The starting design is a nanobody set against an archaeal DUF2769 domain-containing protein, which it meets with all three CDR loops. Its residues are numbered sequentially, not by an antibody scheme. Nothing here was measured: the structures are predictions, and every judgment of binding is inferred from them.

Target: MNKGLESKVPFIVENITRCMCPGCPVQTGSQCVNEKLGKLDEVMKNVSEGKAPKPEDVPGVYCSSGIAMCSDLDPSQVCICGSCAVWRDHNLVNGKPVYYFCQNGKAQ

Starting nanobody: QVQLVESGGGLVQAGGTLKLSCAASGSISNIVEMAWYRQAPGKQRELVASIIGLGGTEYADSVKGRFTISKDNAENTLYLRMNSLKPEDTAVYYCKATKPKGPDLYDYWGQGTQVTVSS

A model of the two together, with the target as the first chain:
């Protein structure tokens, strides 16, 4: 299916806007993530104007971009990727890693 | 616990405009989806519009082009701007917020606000 592609999940507007990571328990206690969420309206305004955001400005879509840059996530909390449409649409249950992309890296 | 309070409903003539608001309070930091549903007399509750993740939106076919869902993250308030209202839009409109509960998602509902569109 995704032979020769660098990422199984493309870093595109469709996947960014559907990502549930901003509400994930792994992230909700992170001050680093909270700072990014405070800028989210500005980041998403640029996306709607046709400008793609930088992965470092998006507190999510780690299944596409890889390990989170914020170092204060809590991986002891339950990951909700299994409830995410991006996860489902890209069949990530059959890939590696299956969950916790923010800690384990992008989907392959 | 999430509390949702809808407002902005009322009586409006066909072709008119209303803006609904839903103020969210309580344990809201990990809400992953918010949505508007509606229920007309004798019908099942149906999705009107939802906003998920970093801003993805979906709309029921019957309201596309007429209704706009939006969210003010600073005020934790969900909006539904309803243009070109039709008598068929008459219903109680409910706000829903969805957040994690363990590995699963759990829904919280508001009390609803009545929208009545006269011909």
């Amino acid at each position: 299916m995704n032979k020769g592609l660098e990422s199984k999940v493309p870093f595109i507007v469709e996947n960014i806007t559907r990502c549930m990571c901003p509400g994930c328990p792994v992230q909700t206690g992170s001050q680093c993530v909270n700072e990014k969420l405070g800028k989210l309206d500005e980041v998403m305004k640029n996306v709607s104007e046709g400008k793609a955001p930088k992965p470092e400005d998006v507190p999510g879509v780690y299944c596409s971009s890889g390990i989170a840059m914020c170092s204060d996530l809590d991986p002891s909390q339950v990951c909700i990727c299994g409830s995410c449409a991006v996860w489902r649409d890209h069949n990530l249950v059959n890939g590696k890693p299956v969950y916790y992309f923010c800690q384990n890296g992008k989907a392959q | 616990q999430v509390q949702l309070v809808e407002s902005g409903g009322g009586l409006v003539q066909a072709g008119g405009t209303l803006k609904l608001s839903c103020a969210a309070s309580g344990s809201i930091s990990n809400i992953v989806e918010m949505a508007w549903y509606r229920q007309a007399p004798g019908k099942q509750r149906e999705l009107v519009a939802s906003i998920i993740g970093l801003g993805g939106t979906e709309y029921a076919d019957s309201v596309k082009g007429r209704f706009t869902i939006s969210k003010d993250n600073a005020e934790n308030t969900l909006y539904l701007r309803m243009n070109s209202l039709k008598p068929e839009d008459t219903a109680v409109y409910y706000c829903k917020a969805t957040k994690p509960k363990g590995p699963d998602l759990y829904d919280y509902w508001g009390q609803g606000t009545q929208v009545t569109v006269s011909s």

CDR1 rests on the target's Met20, Gly23 and Thr28. CDR2 makes backbone hydrogen bonds with the target's Thr17 and tucks a leucine among hydrophobic side chains, while CDR3 lies against the target's Pro25, Ile80 and Ser83. In the nanobody's framework, Asn73 hydrogen-bonds to the target's Asp41, and Asp72 sits near that like charge.

What happens with tyrosine in place of Pro100, a CDR3 residue that packs against the target's Pro25 and Ile80? Predicted affinity decreases, and the variant has no reliable pose. Proline probably offers a compact surface and a stiff backbone that tyrosine cannot reproduce.

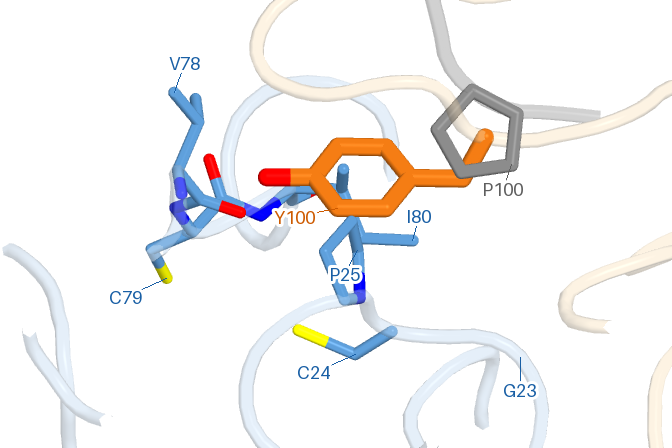
Tyrosine in place of Pro100, overlaid on the earlier pose near target Pro25 and Ile80, with the old side chain gray, the new one orange and target residues blue. Dashes in these pictures mark polar contacts in a single prediction; the discussion ignores those that don't recur across predictions.

How does the starting design respond to tyrosine in place of Gly102, which grazes the target's Val78 and Ile80 from CDR3? This variant is predicted to bind worse and cannot be placed with confidence. The loop may need glycine's flexibility, or lack room for a ring.

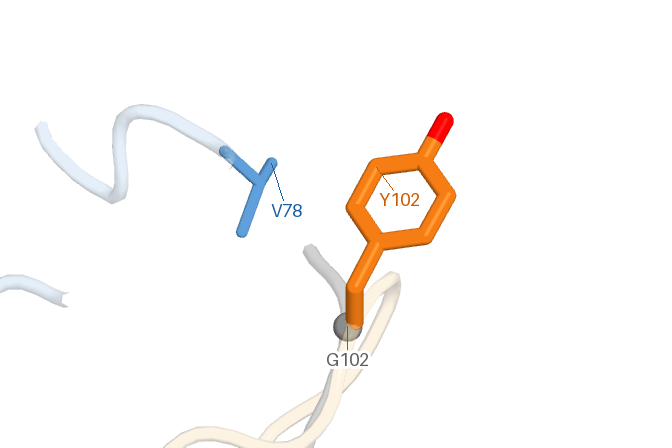
Tyrosine in place of Gly102, beside target Val78.

What about arginine in place of Gly55, whose backbone bonds to the target's Thr17, together with aspartate in place of Gly102, near the target's Val78 and Ile80? The calculation disfavors the pair, and no dependable pose emerges. Both mutations put a charge where there was no side chain, and either could be responsible.

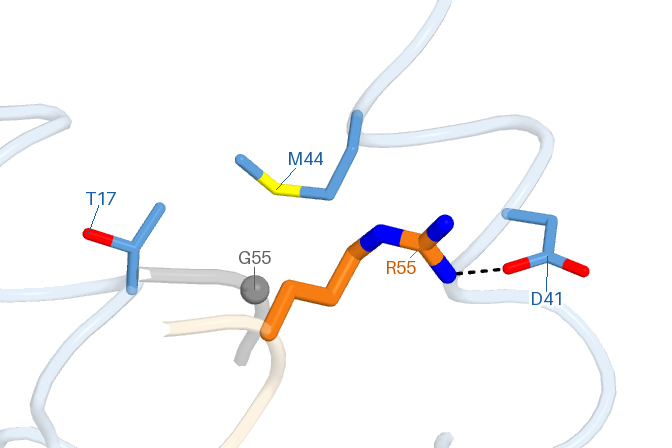
Arginine in place of Gly55, with target Thr17, Asp41 and Met44.

CDR2's Gly53 lightly brushes the target's Thr17, Arg18 and Cys19, so what follows from aspartate in place of Gly53? The variant underperforms in silico, with an uncertain pose. Although the nearby arginine might seem a natural partner, there may be too little space for a carboxylate this close to the target.

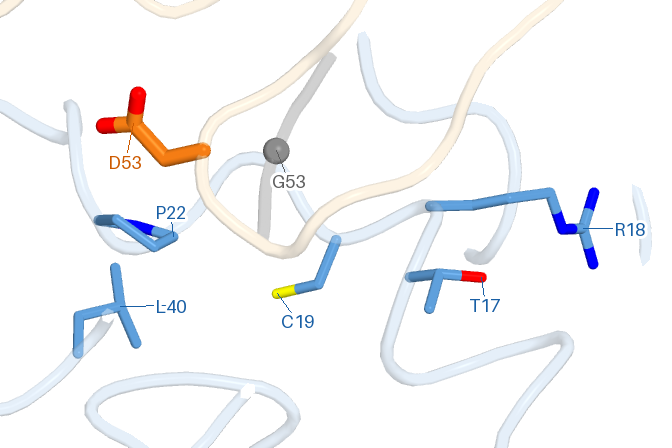
Aspartate in place of Gly53, with target Thr17, Arg18 and Cys19.

CDR2's Leu54 nestles among the target's Ile16, Pro22, Leu40 and Met44, and its backbone bonds to target Thr17. What is the effect of tyrosine in place of Leu54? Predicted affinity falls, and the variant finds no convincing position. A rigid ring with a polar tip may suit this hydrophobic pocket less well than an aliphatic chain.

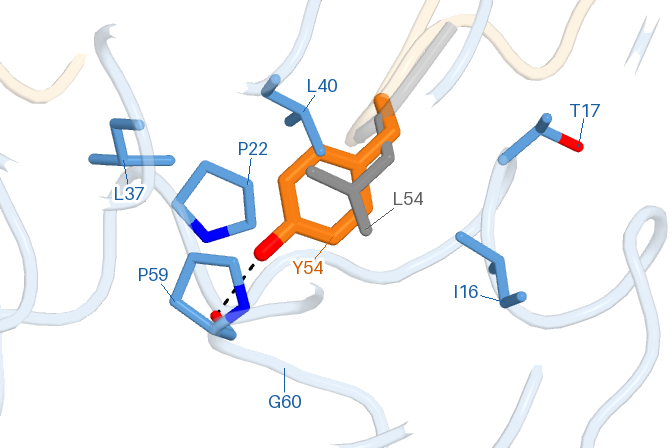
Tyrosine in place of Leu54, among target Ile16, Pro22, Leu37 and Leu40.

How does asparagine in place of Leu54, in that same pocket, fare alongside valine in place of Pro103, which skims the target's Val78 and Ser83? The combination is predicted to bind worse and yields no trustworthy pose. Burying an amide among greasy side chains is usually costly, but losing the proline could also loosen CDR3.

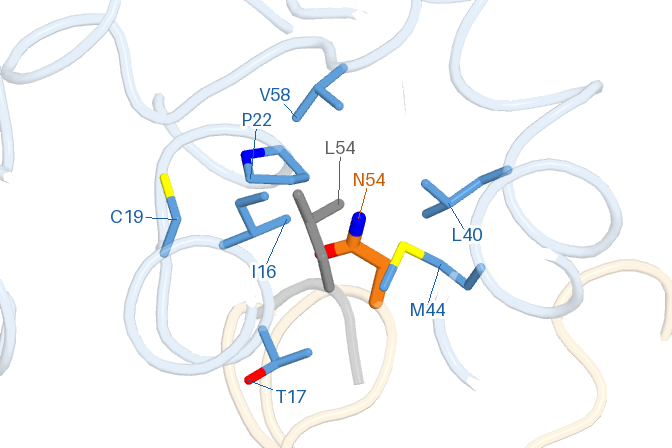
Asparagine in place of Leu54, overlaid on the earlier pose among target Ile16, Pro22, Leu40 and Met44.

And methionine in place of Leu54, again facing the target's Ile16, Pro22, Leu40 and Met44? Predicted affinity increases, making this the best design so far. Met54 keeps the backbone bond and the packing on target Ile16, Pro22 and Leu40, and trades target Met44 for Thr17, Cys19 and Val58. Its unbranched, flexible chain probably follows the pocket's shape more closely. In CDR3, Pro103 also gains a backbone hydrogen bond to the target's Ser83.

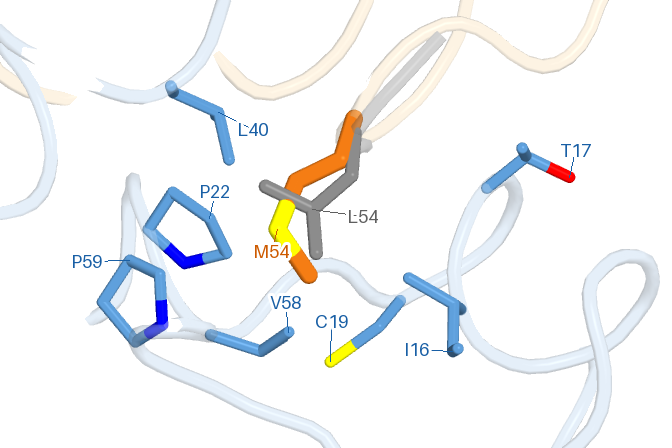
Methionine in place of Leu54, among target Ile16, Cys19, Pro22, Leu40 and Val58.

With Met54 carried forward, what comes of arginine in place of Ser29, a CDR1 residue that only just reaches the target's Pro22 and Thr28? The calculation favors it by a large margin, and it becomes the best design so far. Arg29 packs along the target's Thr28 and hydrogen-bonds to target Asn34 and the backbone of Pro22. Its length apparently brings hydrogen-bond donors to partners that serine cannot engage.

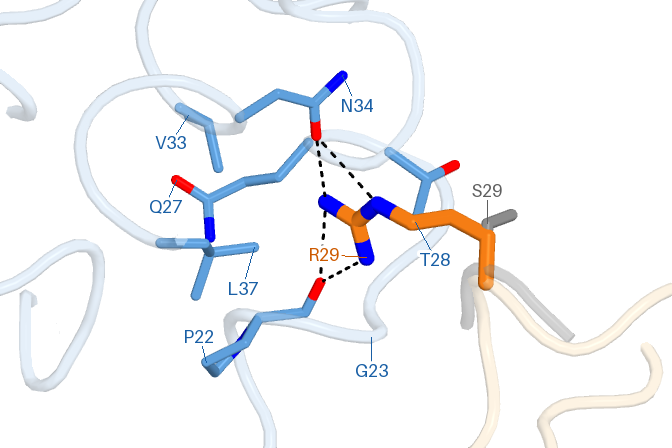
Arginine in place of Ser29, with target Pro22, Thr28 and Asn34.

On the design bearing Arg29 and Met54, what changes with valine in place of Ile52, a CDR2 residue resting on the target's Met20? Predicted affinity is essentially unchanged, and isoleucine stays. Val52 packs on the target's Arg18 and Met20, and the framework's Asn73 recovers its hydrogen bond to target Asp41. Either branched hydrophobic side chain seems adequate here.

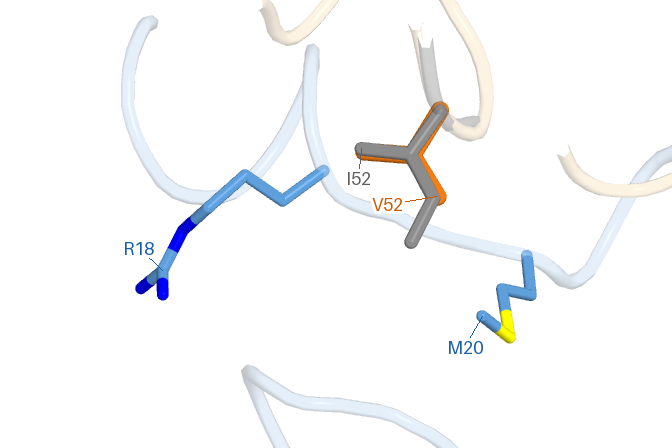
Valine in place of Ile52, beside target Arg18 and Met20.

What does arginine in place of Pro100 do to the best design so far, where the proline lies on the target's Pro25 and Ile80? The variant is predicted to bind far worse, and its placement is unreliable. As with tyrosine, the likely cost is the loss of a small, rigid ring against a nonpolar patch.

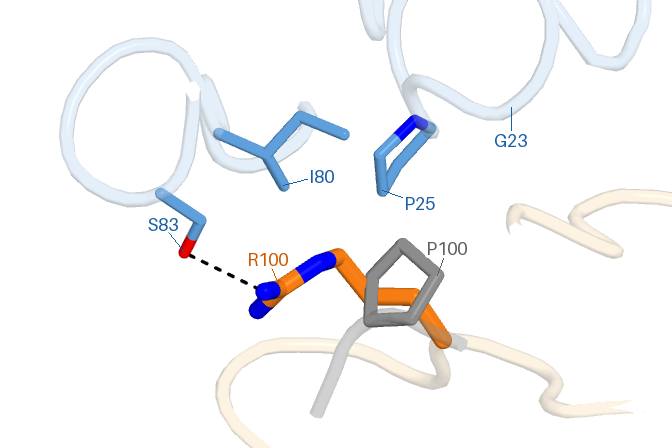
Arginine in place of Pro100, near target Pro25 and Ile80.

What is the result of glutamine in place of Gly55, backbone-bonded to the target's Thr17, plus isoleucine in place of Gly102, at the edge of target Val78 and Ile80? The pair underperforms badly in silico. Gln55 keeps the backbone bond and packs on target Thr17 and Met44, while Ile102 meets target Val78. However, Pro103 loses its hold on target Val78 and Ser83, and Asp72 nears the like-charged target Asp41. Met54 leaves target Ile16, though it gains packing on Met44 and a backbone bond with Cys19. The added bulk may displace both loops, but the mutations' effects cannot be separated.

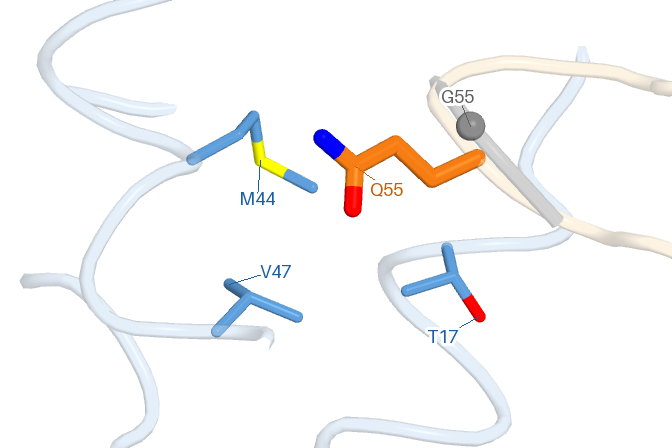
Glutamine in place of Gly55, with target Thr17 and Met44.

Both Gly55 and Gly56 of CDR2 make backbone hydrogen bonds with the target's Thr17. What happens with proline in place of Gly55 and leucine in place of Gly56? Predicted affinity drops sharply, leaving no credible pose. Proline lacks an amide hydrogen and restricts the backbone, while leucine adds bulk, so either might upset this turn.

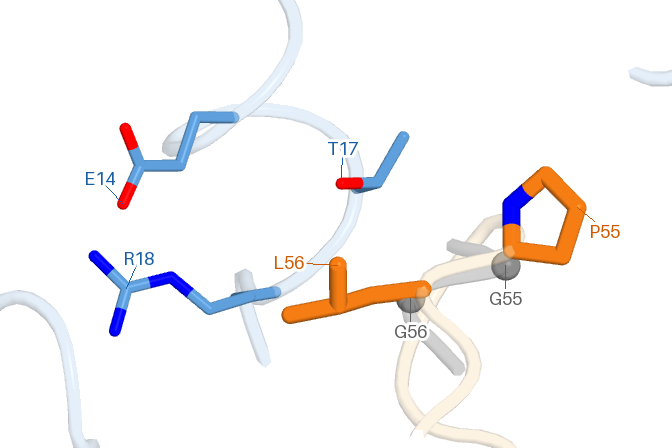
Proline in place of Gly55 and leucine in place of Gly56, overlaid on the earlier pose near target Glu14, Thr17 and Arg18.

Arg29 engages the target's Pro22, Thr28 and Asn34, while Pro103 packs on target Val78 and bonds to Ser83. How does a variant fare with leucine in place of Arg29 and glycine in place of Pro103? It is strongly disfavored by the calculation. Leu29 merely brushes the target's Pro22, Gly23 and Thr28, and Gly103 scarcely reaches target Val78 and Ser83. Both sites lose hydrogen bonds and packing, so both may contribute.

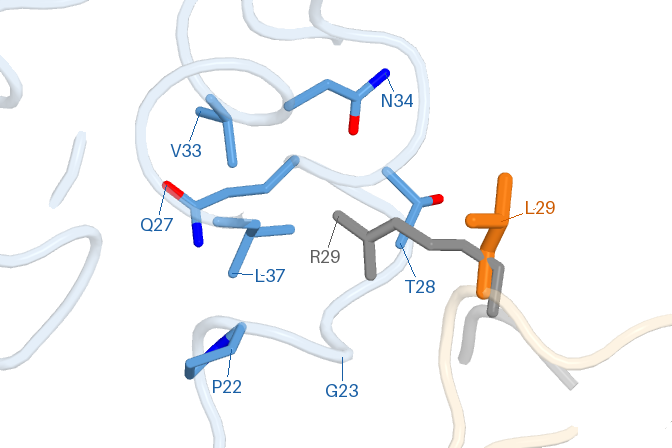
Leucine in place of Arg29, with target Pro22, Gly23, Thr28 and Asn34.

What about alanine in place of Gly56, backbone-bonded to the target's Thr17, with alanine in place of Thr98, a CDR3 residue without lasting target contact? This variant outperforms in silico and is now the best design so far. Ala56 preserves the backbone bond and adds packing on target Thr17 and Arg18, while Ala98 still makes no lasting contact. The methyl at 56 is the more visible explanation, but an indirect effect of Ala98 is possible.

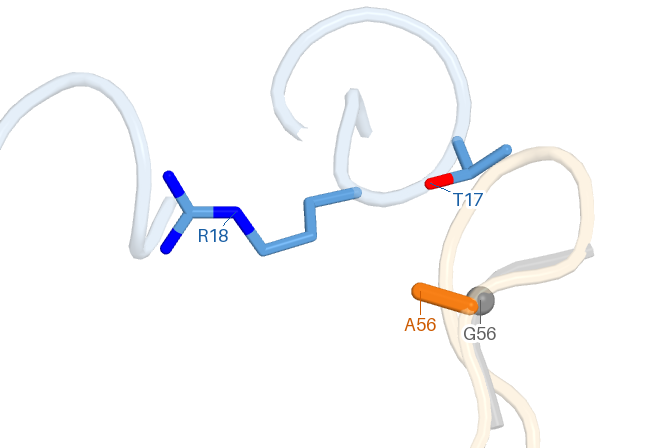
Alanine in place of Gly56, beside target Thr17 and Arg18.

With both alanines retained, what follows from asparagine in place of Arg29, which lies on the target's Thr28 and bonds to target Pro22 and Asn34? Predicted affinity decreases. Asn29 makes no persistent contact, and the neighboring Asn30 loses its packing on target Thr28 and its hydrogen bond to the backbone of target Gly23, now just resting against that glycine. Polarity without arginine's reach appears insufficient.

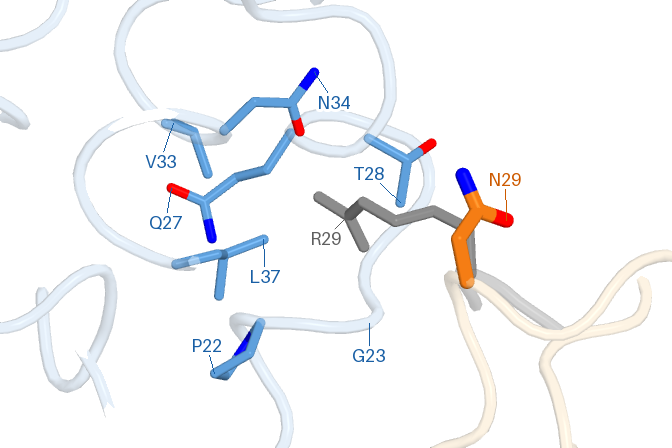
Asparagine in place of Arg29, with target Pro22, Gly23, Thr28 and Asn34.

In the best design so far, Ile52 packs on the target's Arg18. What is the effect of asparagine in place of Ile52? The variant is predicted to bind worse. Asn52 hydrogen-bonds to the backbone of target Thr17, but Met54 and Gly55 lose their own backbone bonds to that residue, and Met54 slips off target Ile16. The amide seems to compete with the loop's existing bonds.

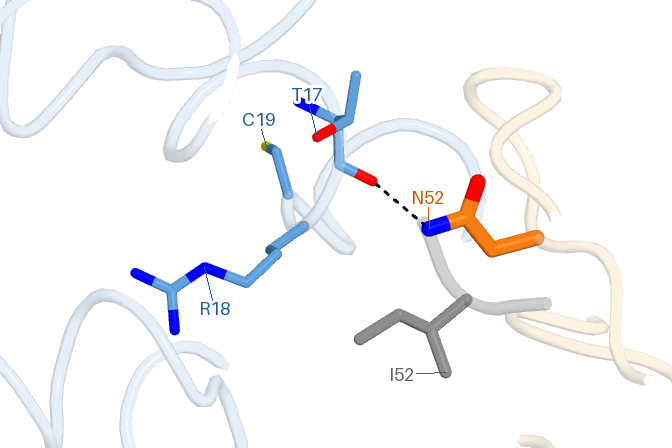
Asparagine in place of Ile52, with target Thr17, Arg18 and Cys19.

Met54 fills the pocket lined by the target's Ile16, Cys19, Pro22, Leu40 and Val58, and Ala56 leans on target Thr17 and Arg18. What comes of tyrosine in place of Met54 with glycine in place of Ala56? The pair is heavily disfavored by the calculation. Tyr54 loses target Cys19 but adds packing on Leu37 and Pro59 and hydrogen bonds to the backbones of target Pro59 and Gly60. Gly56 keeps only its backbone bond. These contacts do not explain so large a drop, although tyrosine alone was also disfavored here in the starting design.

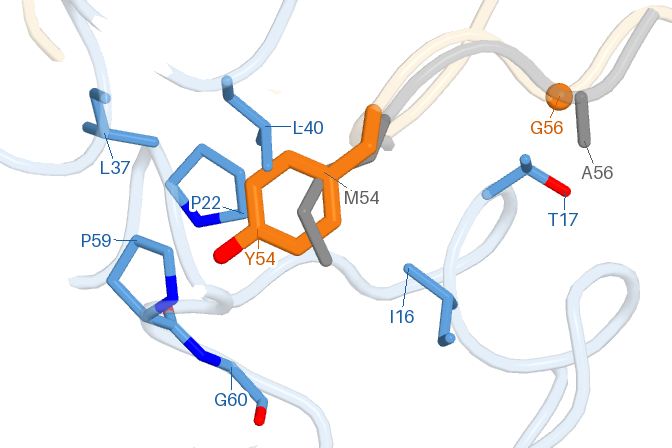
Tyrosine in place of Met54 and glycine in place of Ala56, with target Ile16, Thr17, Leu37, Pro59 and Gly60.

The best design overall carries Arg29, Met54, Ala56 and Ala98. It has a confidently modelled interface and is predicted to bind far better than the start.

Final nanobody: QVQLVESGGGLVQAGGTLKLSCAASGSIRNIVEMAWYRQAPGKQRELVASIIGMGATEYADSVKGRFTISKDNAENTLYLRMNSLKPEDTAVYYCKAAKPKGPDLYDYWGQGTQVTVSS

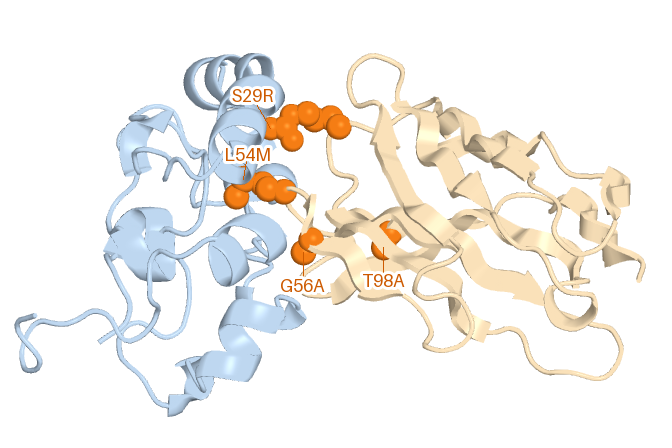
The whole final complex, with the target pale blue, the nanobody pale orange and the side chains that differ from the start as orange spheres.

For this target, the predictions favor a long hydrogen-bond donor at nanobody position 29, with arginine reaching the target's Asn34 and Pro22 backbone. At nanobody position 54 they favor a flexible hydrophobic chain, methionine over leucine, in the pocket around target Ile16, Pro22 and Leu40. The surrounding CDR2 turn does best with small residues that preserve its backbone bonds to target Thr17: glycine at 53 and 55, and alanine at 56, though that alanine's gain came together with Ala98. Isoleucine or valine suits nanobody position 52.

In CDR3, the predictions favor keeping Pro100 against the target's Pro25 and Ile80, along with Gly102. They also lean toward keeping Pro103, although it, like Gly55, was only changed in pairs. They argue against asparagine at nanobody positions 29 and 52, aspartate at 53, tyrosine at 54 or 102, and large side chains at 100. Extra contacts are a poor guide when they come at the expense of those already holding the loops in place.